# A nanobody against a nicotinamidase-related amidase

How do you grip a surface that is partly charged, partly oily and partly bare backbone? Our site, on a nicotinamidase-related amidase from Burkholderiaceae, offers an acidic loop running into a proline and a glycine, an accessible tryptophan, and a strand bearing aromatic rings. Any polar group we cover loses its water and needs a new partner, while the nonpolar patches call for a fit in shape.

Here is the target, which may be one domain of the full protein: MTIALLVIDFQKGLVATDPLPGDAASVSANVRELTQRARAARVPVIFVQHEDDTLVPGSEAWQIADAAQAQDRDYFVSKRTPDSYLNTALGATLTQLAIQHVVICGYASEFCVDTTTRRAAANGFTVTLVADAHTTHDPRQAARHGGHDPRASQSDAVEHAQLRPAHHRRANSGYHVLRSVTRHAYCPSRRASSAA

And here is the starting nanobody: QVQLQESGGGLVQAGGSLRLSCAASGTILSTDTMGWYRQAPGKEREFVAAISWSGSTGYADSVKGRFTISRDNAKNTVYLQMNSLKPEDTAVYYCAVLRQDVENPRQYYYWGQGTQVTVSS

Backbone model:
Amino acid sequence: MTIALLVIDFQKGLVATDPLPGDAASVSANVRELTQRARAARVPVIFVQHEDDTLVPGSEAWQIADAAQAQDRDYFVSKRTPDSYLNTALGATLTQLAIQHVVICGYASEFCVDTTTRRAAANGFTVTLVADAHTTHDPRQAARHGGHDPRASQSDAVEHAQLRPAHHRRANSGYHVLRSVTRHAYCPSRRASSAA
Amino acid sequence: QVQLQESGGGLVQAGGSLRLSCAASGTILSTDTMGWYRQAPGKEREFVAAISWSGSTGYADSVKGRFTISRDNAKNTVYLQMNSLKPEDTAVYYCAVLRQDVENPRQYYYWGQGTQVTVSS
Repeated sequence: MTIALLVIDFQKGLVATDPLPGDAASVSANVRELTQRARAARVPVIFVQHEDDTLVPGSEAWQIADAAQAQDRDYFVSKRTPDSYLNTALGATLTQLAIQHVVICGYASEFCVDTTTRRAAANGFTVTLVADAHTTHDPRQAARHGGHDPRASQSDAVEHAQLRPAHHRRANSGYHVLRSVTRHAYCPSRRASSAA
Repeated sequence: QVQLQESGGGLVQAGGSLRLSCAASGTILSTDTMGWYRQAPGKEREFVAAISWSGSTGYADSVKGRFTISRDNAKNTVYLQMNSLKPEDTAVYYCAVLRQDVENPRQYYYWGQGTQVTVSS
């Protein structure tokens, strides 16, 4: 299954300027790890950049935060709404790259990240939301979206994962460089895919 | 292809004013952002000001309230009005176009040759 890493609104004015969002250092380190692993595995990295009157394209605030280590060869998609698909190049980009599975991280947990996660699932993509690689400025919203919101049904067709599992776990698929434990570190049903 | 030509640089006393102009030739897209960057000797190129296709502006903190960016879409020209100049504003000023084509999801910067601004004390 062809994967892309989708990094939402990880921009200097949002995540690298005071006041910092919740867990800014650890989330930034995890976003960096995801982008590094994606590139090493030749997984496309797609940055989504929000534009508004405070995030003017080309301005310092609008730039991708340094922790993500954006490269000129990565993909860059602009948006003006919380929905990364609406009136953007994202849908066409994913189609051109033959992507079936999007791995999502970035900012903000309850807003642009949540909206795009739900939209990607509704568009028929397999979606992995990396729970320890998104944040927001409201710690209660970040914690809720980092774990299960009781009102966010398990039927949403979205897989929640962690980049840094609590236990010794090995990824068993072509996504192993980007994967974390799919079911709380101790899922017994994980299968090895090394049978060639 | 975009080509950029800056003008209006020069020597000015501290507290003075200059107006930089940058004329763009070639195809300019309605999604292109125009801006100014500067590079002082021994330093990295840094952002100064940008203006979007819709007229939204952004400024570096060091120039807010002193510099004003504007654009004339009919002439494909961007201006930087620099008031209350300080010796710290001494640098080569570069015009830039940032292209974020919806059909080509890559970022491209087109750069001018630069114009020298020197602010004497």

Numbering runs sequentially along each chain, without an antibody scheme. All structures are computed, and each effect on binding is a judgment drawn from a prediction model's assessment of the interface, with nothing measured.

At the outset, the nanobody's CDR3 reaches the target's W62 and the strand around F76, while CDR1, CDR2 and some framework residues meet the loop from D53 to S59. At each step, a script mutates the best design so far, which we call the template, and we compare the result with it.

## Around the target's proline and tryptophan

We begin with L98→I in CDR3, where the leucine rests against the target's P57 and W62. This mutation is predicted to weaken binding sharply, and we keep the leucine. The model cannot place the variant with confidence, so there are no new contacts to read. Isoleucine branches closer to the backbone, which this template may accommodate poorly.

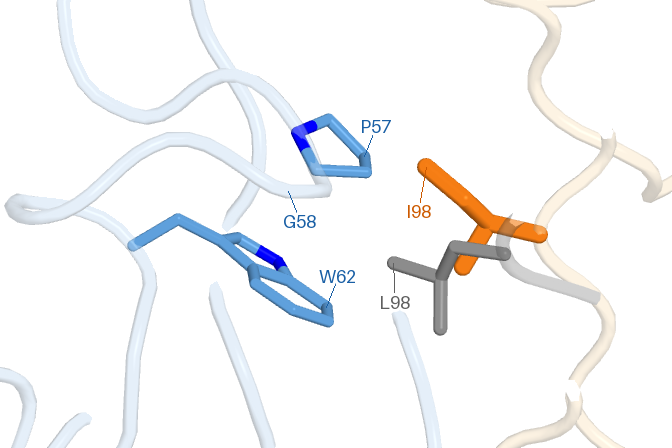
L98→I beside the target's P57, G58 and W62, with the old side chain in gray, the new one in orange and target residues in blue. These views use one predicted model apiece and draw its polar contacts as dashes; the text follows the consensus of the predictions, so the two can differ.

Next is Q100→F, also in CDR3. The glutamine lies against the target's W62 and hydrogen-bonds to its S78. The variant is a far poorer predicted binder and is set aside. No reliable pose emerges, but a phenyl ring cannot replace that hydrogen bond, and its bulk may be a further burden.

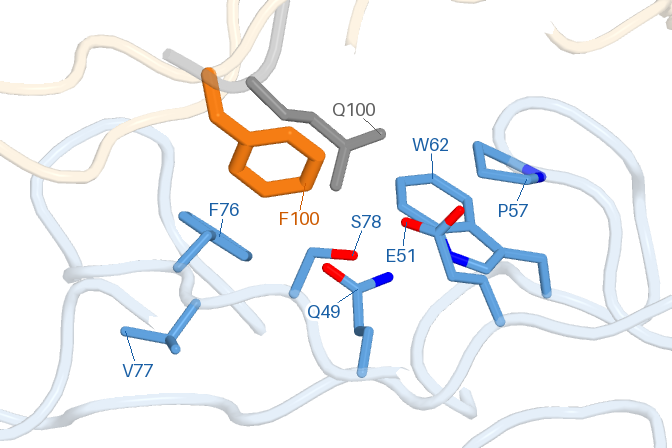
Q100→F among target residues including E51, W62 and S78.

Now take S52→W in CDR2, where the serine only grazes the target's V56. Predicted affinity falls steeply, so the serine stays. With no trustworthy structure we can only infer that tryptophan needs more room than there is. A light contact need not mean an empty pocket.

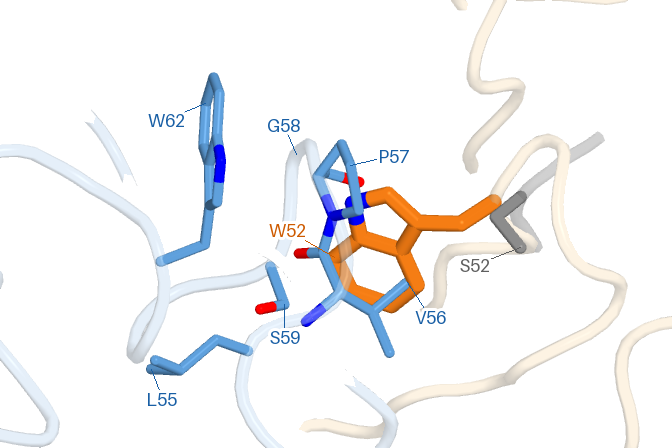
S52→W overlaid on the template's pose, near the target's V56, P57 and G58.

## The acidic stretch

Further along CDR2, the nanobody's S56 hydrogen-bonds to the target's D53, and we try S56→Q. Predicted binding is essentially unchanged, and so we retain the template. The glutamine keeps a bond to D53 and adds bonds to the target's R80 and the backbone of its D52. These may simply replace bonds that the same groups would make with water.

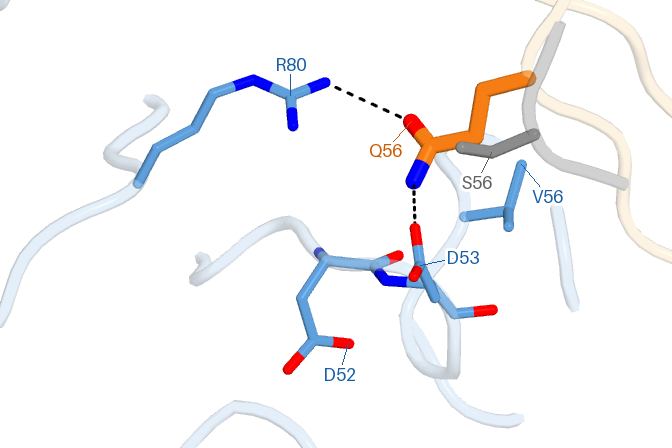
S56→Q with the target's D52, D53, V56 and R80.

With S56→Y, an aromatic ring replaces the same serine and its bond to D53. This variant ranks about level with the template and is not adopted. The tyrosine leans on the target's D52 and D53 without the hydrogen bond, suggesting that the position tolerates quite different chemistries.

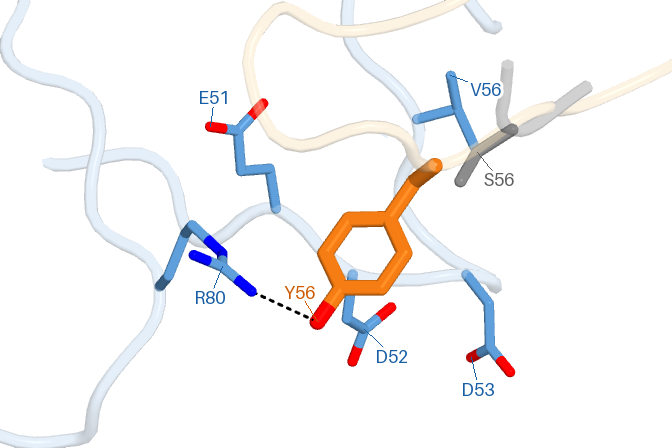
S56→Y near the target's D52, D53 and V56.

## CDR3 along the strand and beside the tryptophan

The next mutation is P105→A. This CDR3 proline touches the target's Y75 and T93, and its backbone hydrogen-bonds to the backbone of the target's F76. The change is predicted to strengthen binding, and it enters the template. Alanine keeps the Y75 contact and the backbone bond, though it loses T93. Elsewhere, the nanobody's Q100 gains a bond to the target's E51, while its F47 slips off the target's G58. Removing the proline ring plausibly lets CDR3 settle more comfortably along the strand.

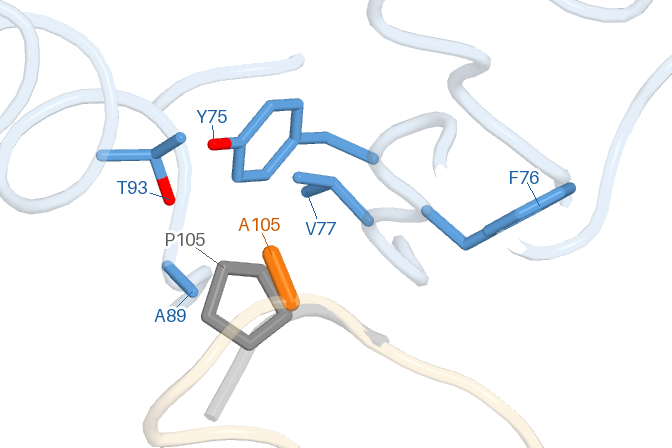
P105→A beside the target's Y75, F76 and T93.

What about L98→P, at the leucine that covers the target's P57 and W62? The variant ranks far worse, and we discard it. Its position on the target is unresolved. Proline shortens the side chain, constrains the backbone and removes an amide hydrogen, any of which could disturb the base of CDR3.

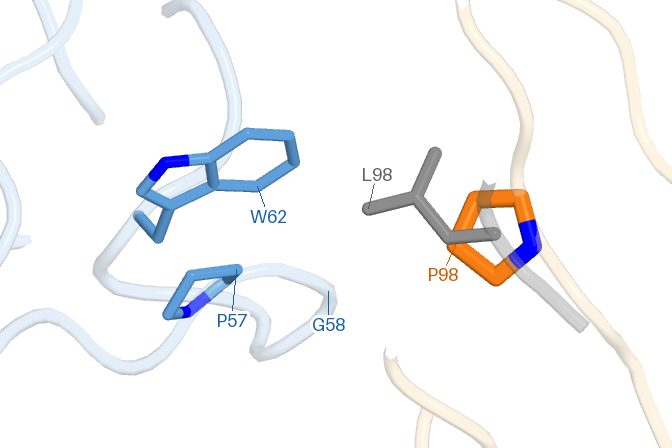
L98→P overlaid on the template's pose, with the target's P57, G58 and W62.

Now we try A105→F + Q107→R. The alanine touches the target's Y75 and makes the backbone bond to F76, and the glutamine lies against F76. Together the mutations are predicted to impair binding severely, and neither is kept. No dependable pose results. Both add bulk along the strand and one adds charge, but we cannot divide the blame between them.

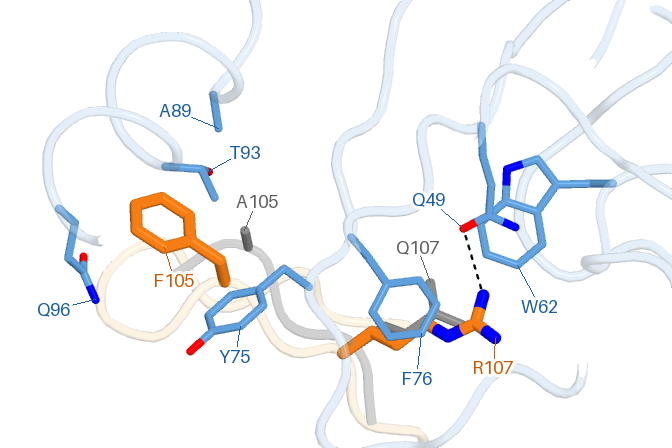
A105→F + Q107→R near the target's Q49, W62, Y75 and F76.

## CDR1 and the approach to the strand

In CDR1, T33→I replaces a threonine that sits against the target's P57. Predicted affinity drops a long way, leaving the template as it is. The model finds no convincing arrangement for the complex. Isoleucine is larger and lacks the hydroxyl, so crowding, lost polarity or both may be responsible.

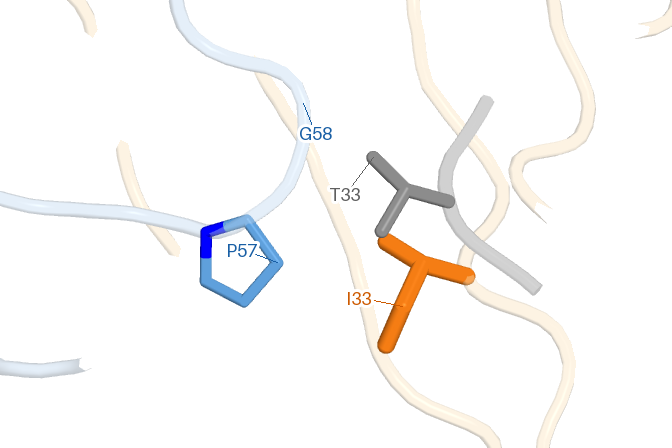
T33→I beside the target's P57 and G58.

Then comes T33→V + R106→F. The threonine again starts against the target's P57, while the CDR3 arginine hydrogen-bonds to the backbone of the target's R73 and D74 and lies along its Y75. This pair makes a much poorer predicted binder and is dropped. Again we have no credible pose. Valine removes a hydroxyl and phenylalanine removes the arginine's hydrogen-bond donors, and either loss could matter.

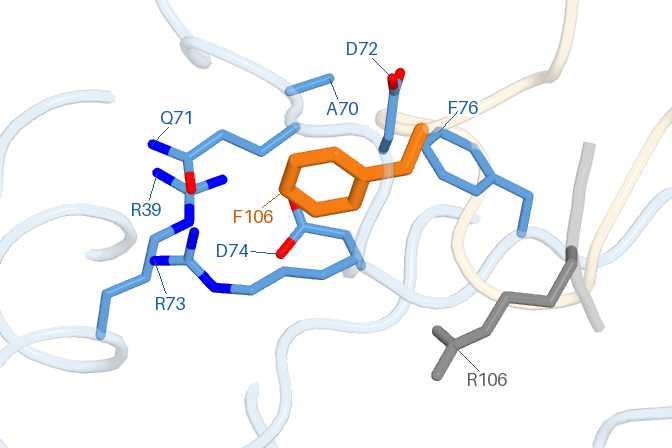
R106→F overlaid on the template's pose, near the target's D72, R73 and D74.

R106→K changes only the arginine, with its bonds to the target's R73 and D74 backbone and its contact with Y75. The lysine is predicted to improve binding, so we carry it forward. It preserves all of those interactions, and the nanobody's F47 regains the target's G58. A compact ammonium group may suit the backbone carbonyls better than a broad guanidinium, although the unchanged local contacts do not explain the gain.

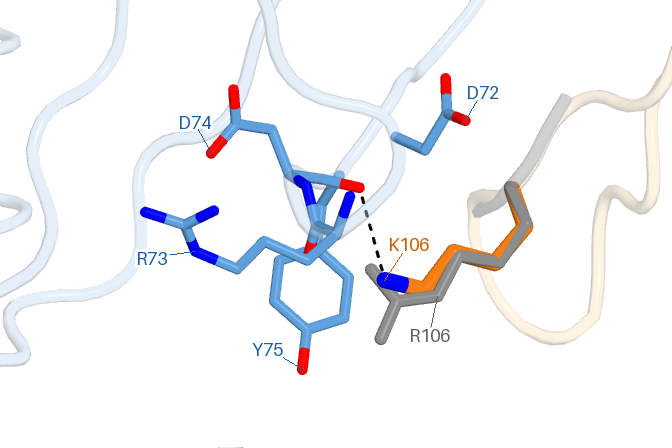
R106→K with the target's R73, D74 and Y75.

## The margins of the interface

We return to CDR2 for S56→L. In the current template, the serine only brushes the target's D53 and V56. Predicted affinity holds about steady, and the template stands. Leucine makes fuller contact with both residues. Elsewhere, the nanobody's Y109 gains a hydrogen bond to the target's Q63, and its Q107 loses one to the target's Q49. Once more, position 56 appears permissive.

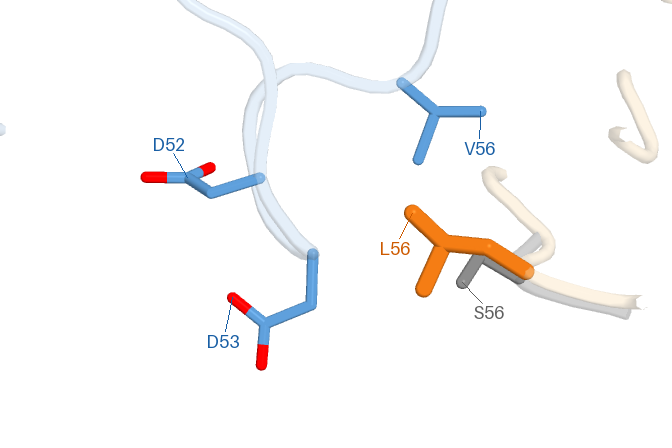
S56→L near the target's D52, D53 and V56.

In CDR3, N104→R replaces an asparagine that skims the target's Y75. The ranking hardly moves, and we stay with asparagine. Arginine makes the same faint contact, so its added length and charge probably face solvent.

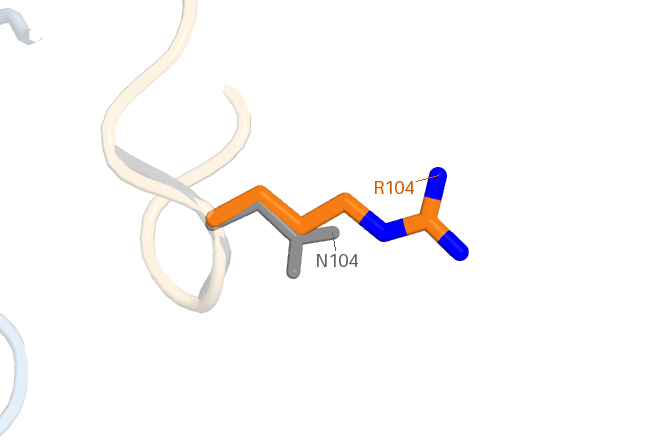
N104→R, with no target residue close enough to be drawn.

Consider now S56→L + Y109→W. The serine is in light contact with the target's D53 and V56, and the CDR3 tyrosine with its G58, W62 and Q63. This combination is a better predicted binder, and both mutations join the template. Leucine settles against D53 and V56, tryptophan covers G58, and the framework's Y37 gains a hydrogen bond to Q63. Glycine leaves backbone exposed, which suits a broad, flat ring. Since leucine alone made little difference, tryptophan is the likelier contributor, but it is not tested alone and the two may cooperate.

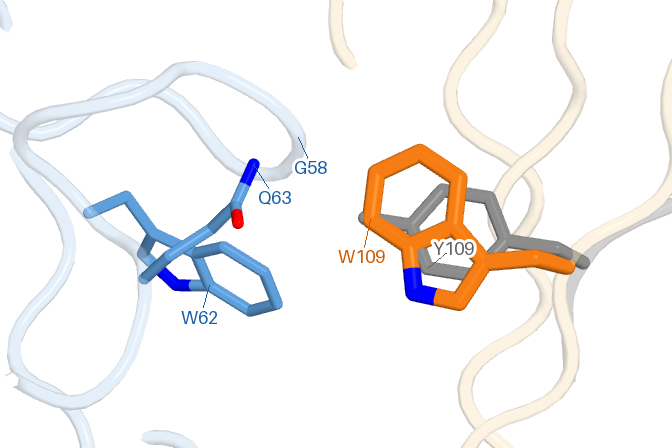
Y109→W beside the target's G58, W62 and Q63.

## Back at the target's proline

T33→S trims a methyl group from the threonine resting on the target's P57. The variant ranks better and becomes the template. Serine keeps the contact and adds a hydrogen bond to the backbone of P57, while the nanobody's A50 comes against the target's S59. The smaller residue probably lets the hydroxyl find its partner. That reading also fits the predicted losses with isoleucine and with the valine-containing pair, both of which lack this hydroxyl.

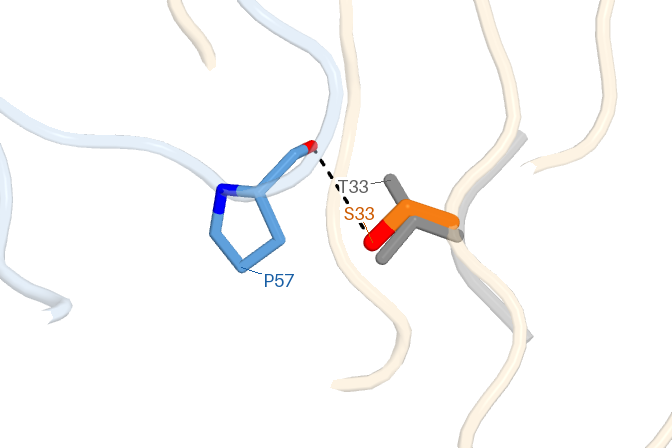
T33→S beside the target's P57.

On this template we try L98→I again, with the leucine still against the target's P57 and W62. This time predicted binding is about the same, and leucine remains. Isoleucine keeps W62 and trades P57 for G58. The nanobody's S52 picks up P57 and its W109 reaches the target's Q63, but its S33 loses the backbone bond. The intervening mutations may have made the interface more forgiving, so a verdict on a mutation belongs to the template in which it is tried.

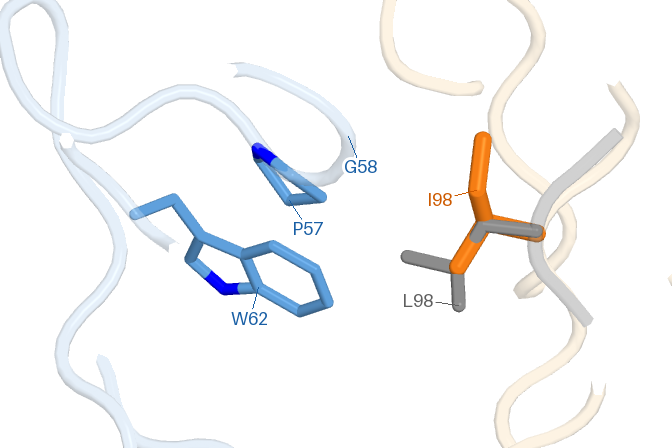
L98→I in the later template, with the target's P57, G58 and W62.

## The whole interface

Our best design carries T33→S + S56→L + P105→A + R106→K + Y109→W. It is a far better predicted binder than the start, and its interface is modelled with confidence.

Its sequence is: QVQLQESGGGLVQAGGSLRLSCAASGTILSTDSMGWYRQAPGKEREFVAAISWSGLTGYADSVKGRFTISRDNAKNTVYLQMNSLKPEDTAVYYCAVLRQDVENAKQYWYWGQGTQVTVSS

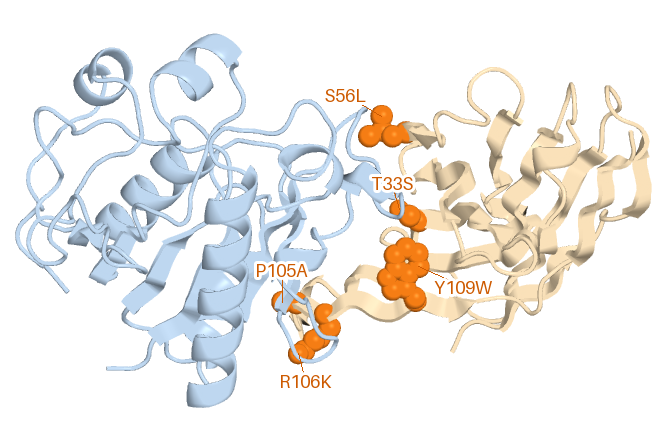
The whole final complex, with the target in pale blue, the nanobody in pale orange and side chains that differ from the start as orange spheres.

So what does this target want? Along its P57–S59 loop, the predictions favor a small hydroxyl at nanobody position 33 and leucine at 98, bridging P57 and W62. They also favor tryptophan at 109 over G58, at least alongside leucine at 56. The framework's Y37 and F47, with A50 in CDR2, complete that patch.

Along the target's strand, they favor alanine at nanobody position 105, with its backbone bonded to F76, and lysine at 106, donating to the backbone of R73 and D74. The glutamines are worth keeping: Q100 bonds to the target's E51 and S78, and Q107 bonds to its Q49 while touching W62 and F76.

Nanobody positions 56 and 104 look tolerant, with little predicted gain from changing either alone. The predictions argue against isoleucine at 33, tryptophan at 52, proline at 98 and phenylalanine at 100, and against the pairs T33→V + R106→F and A105→F + Q107→R. Isoleucine at 98 is at best neutral. Overall, they favor modest side chains that meet the target's backbone closely, with added bulk reserved for the margins.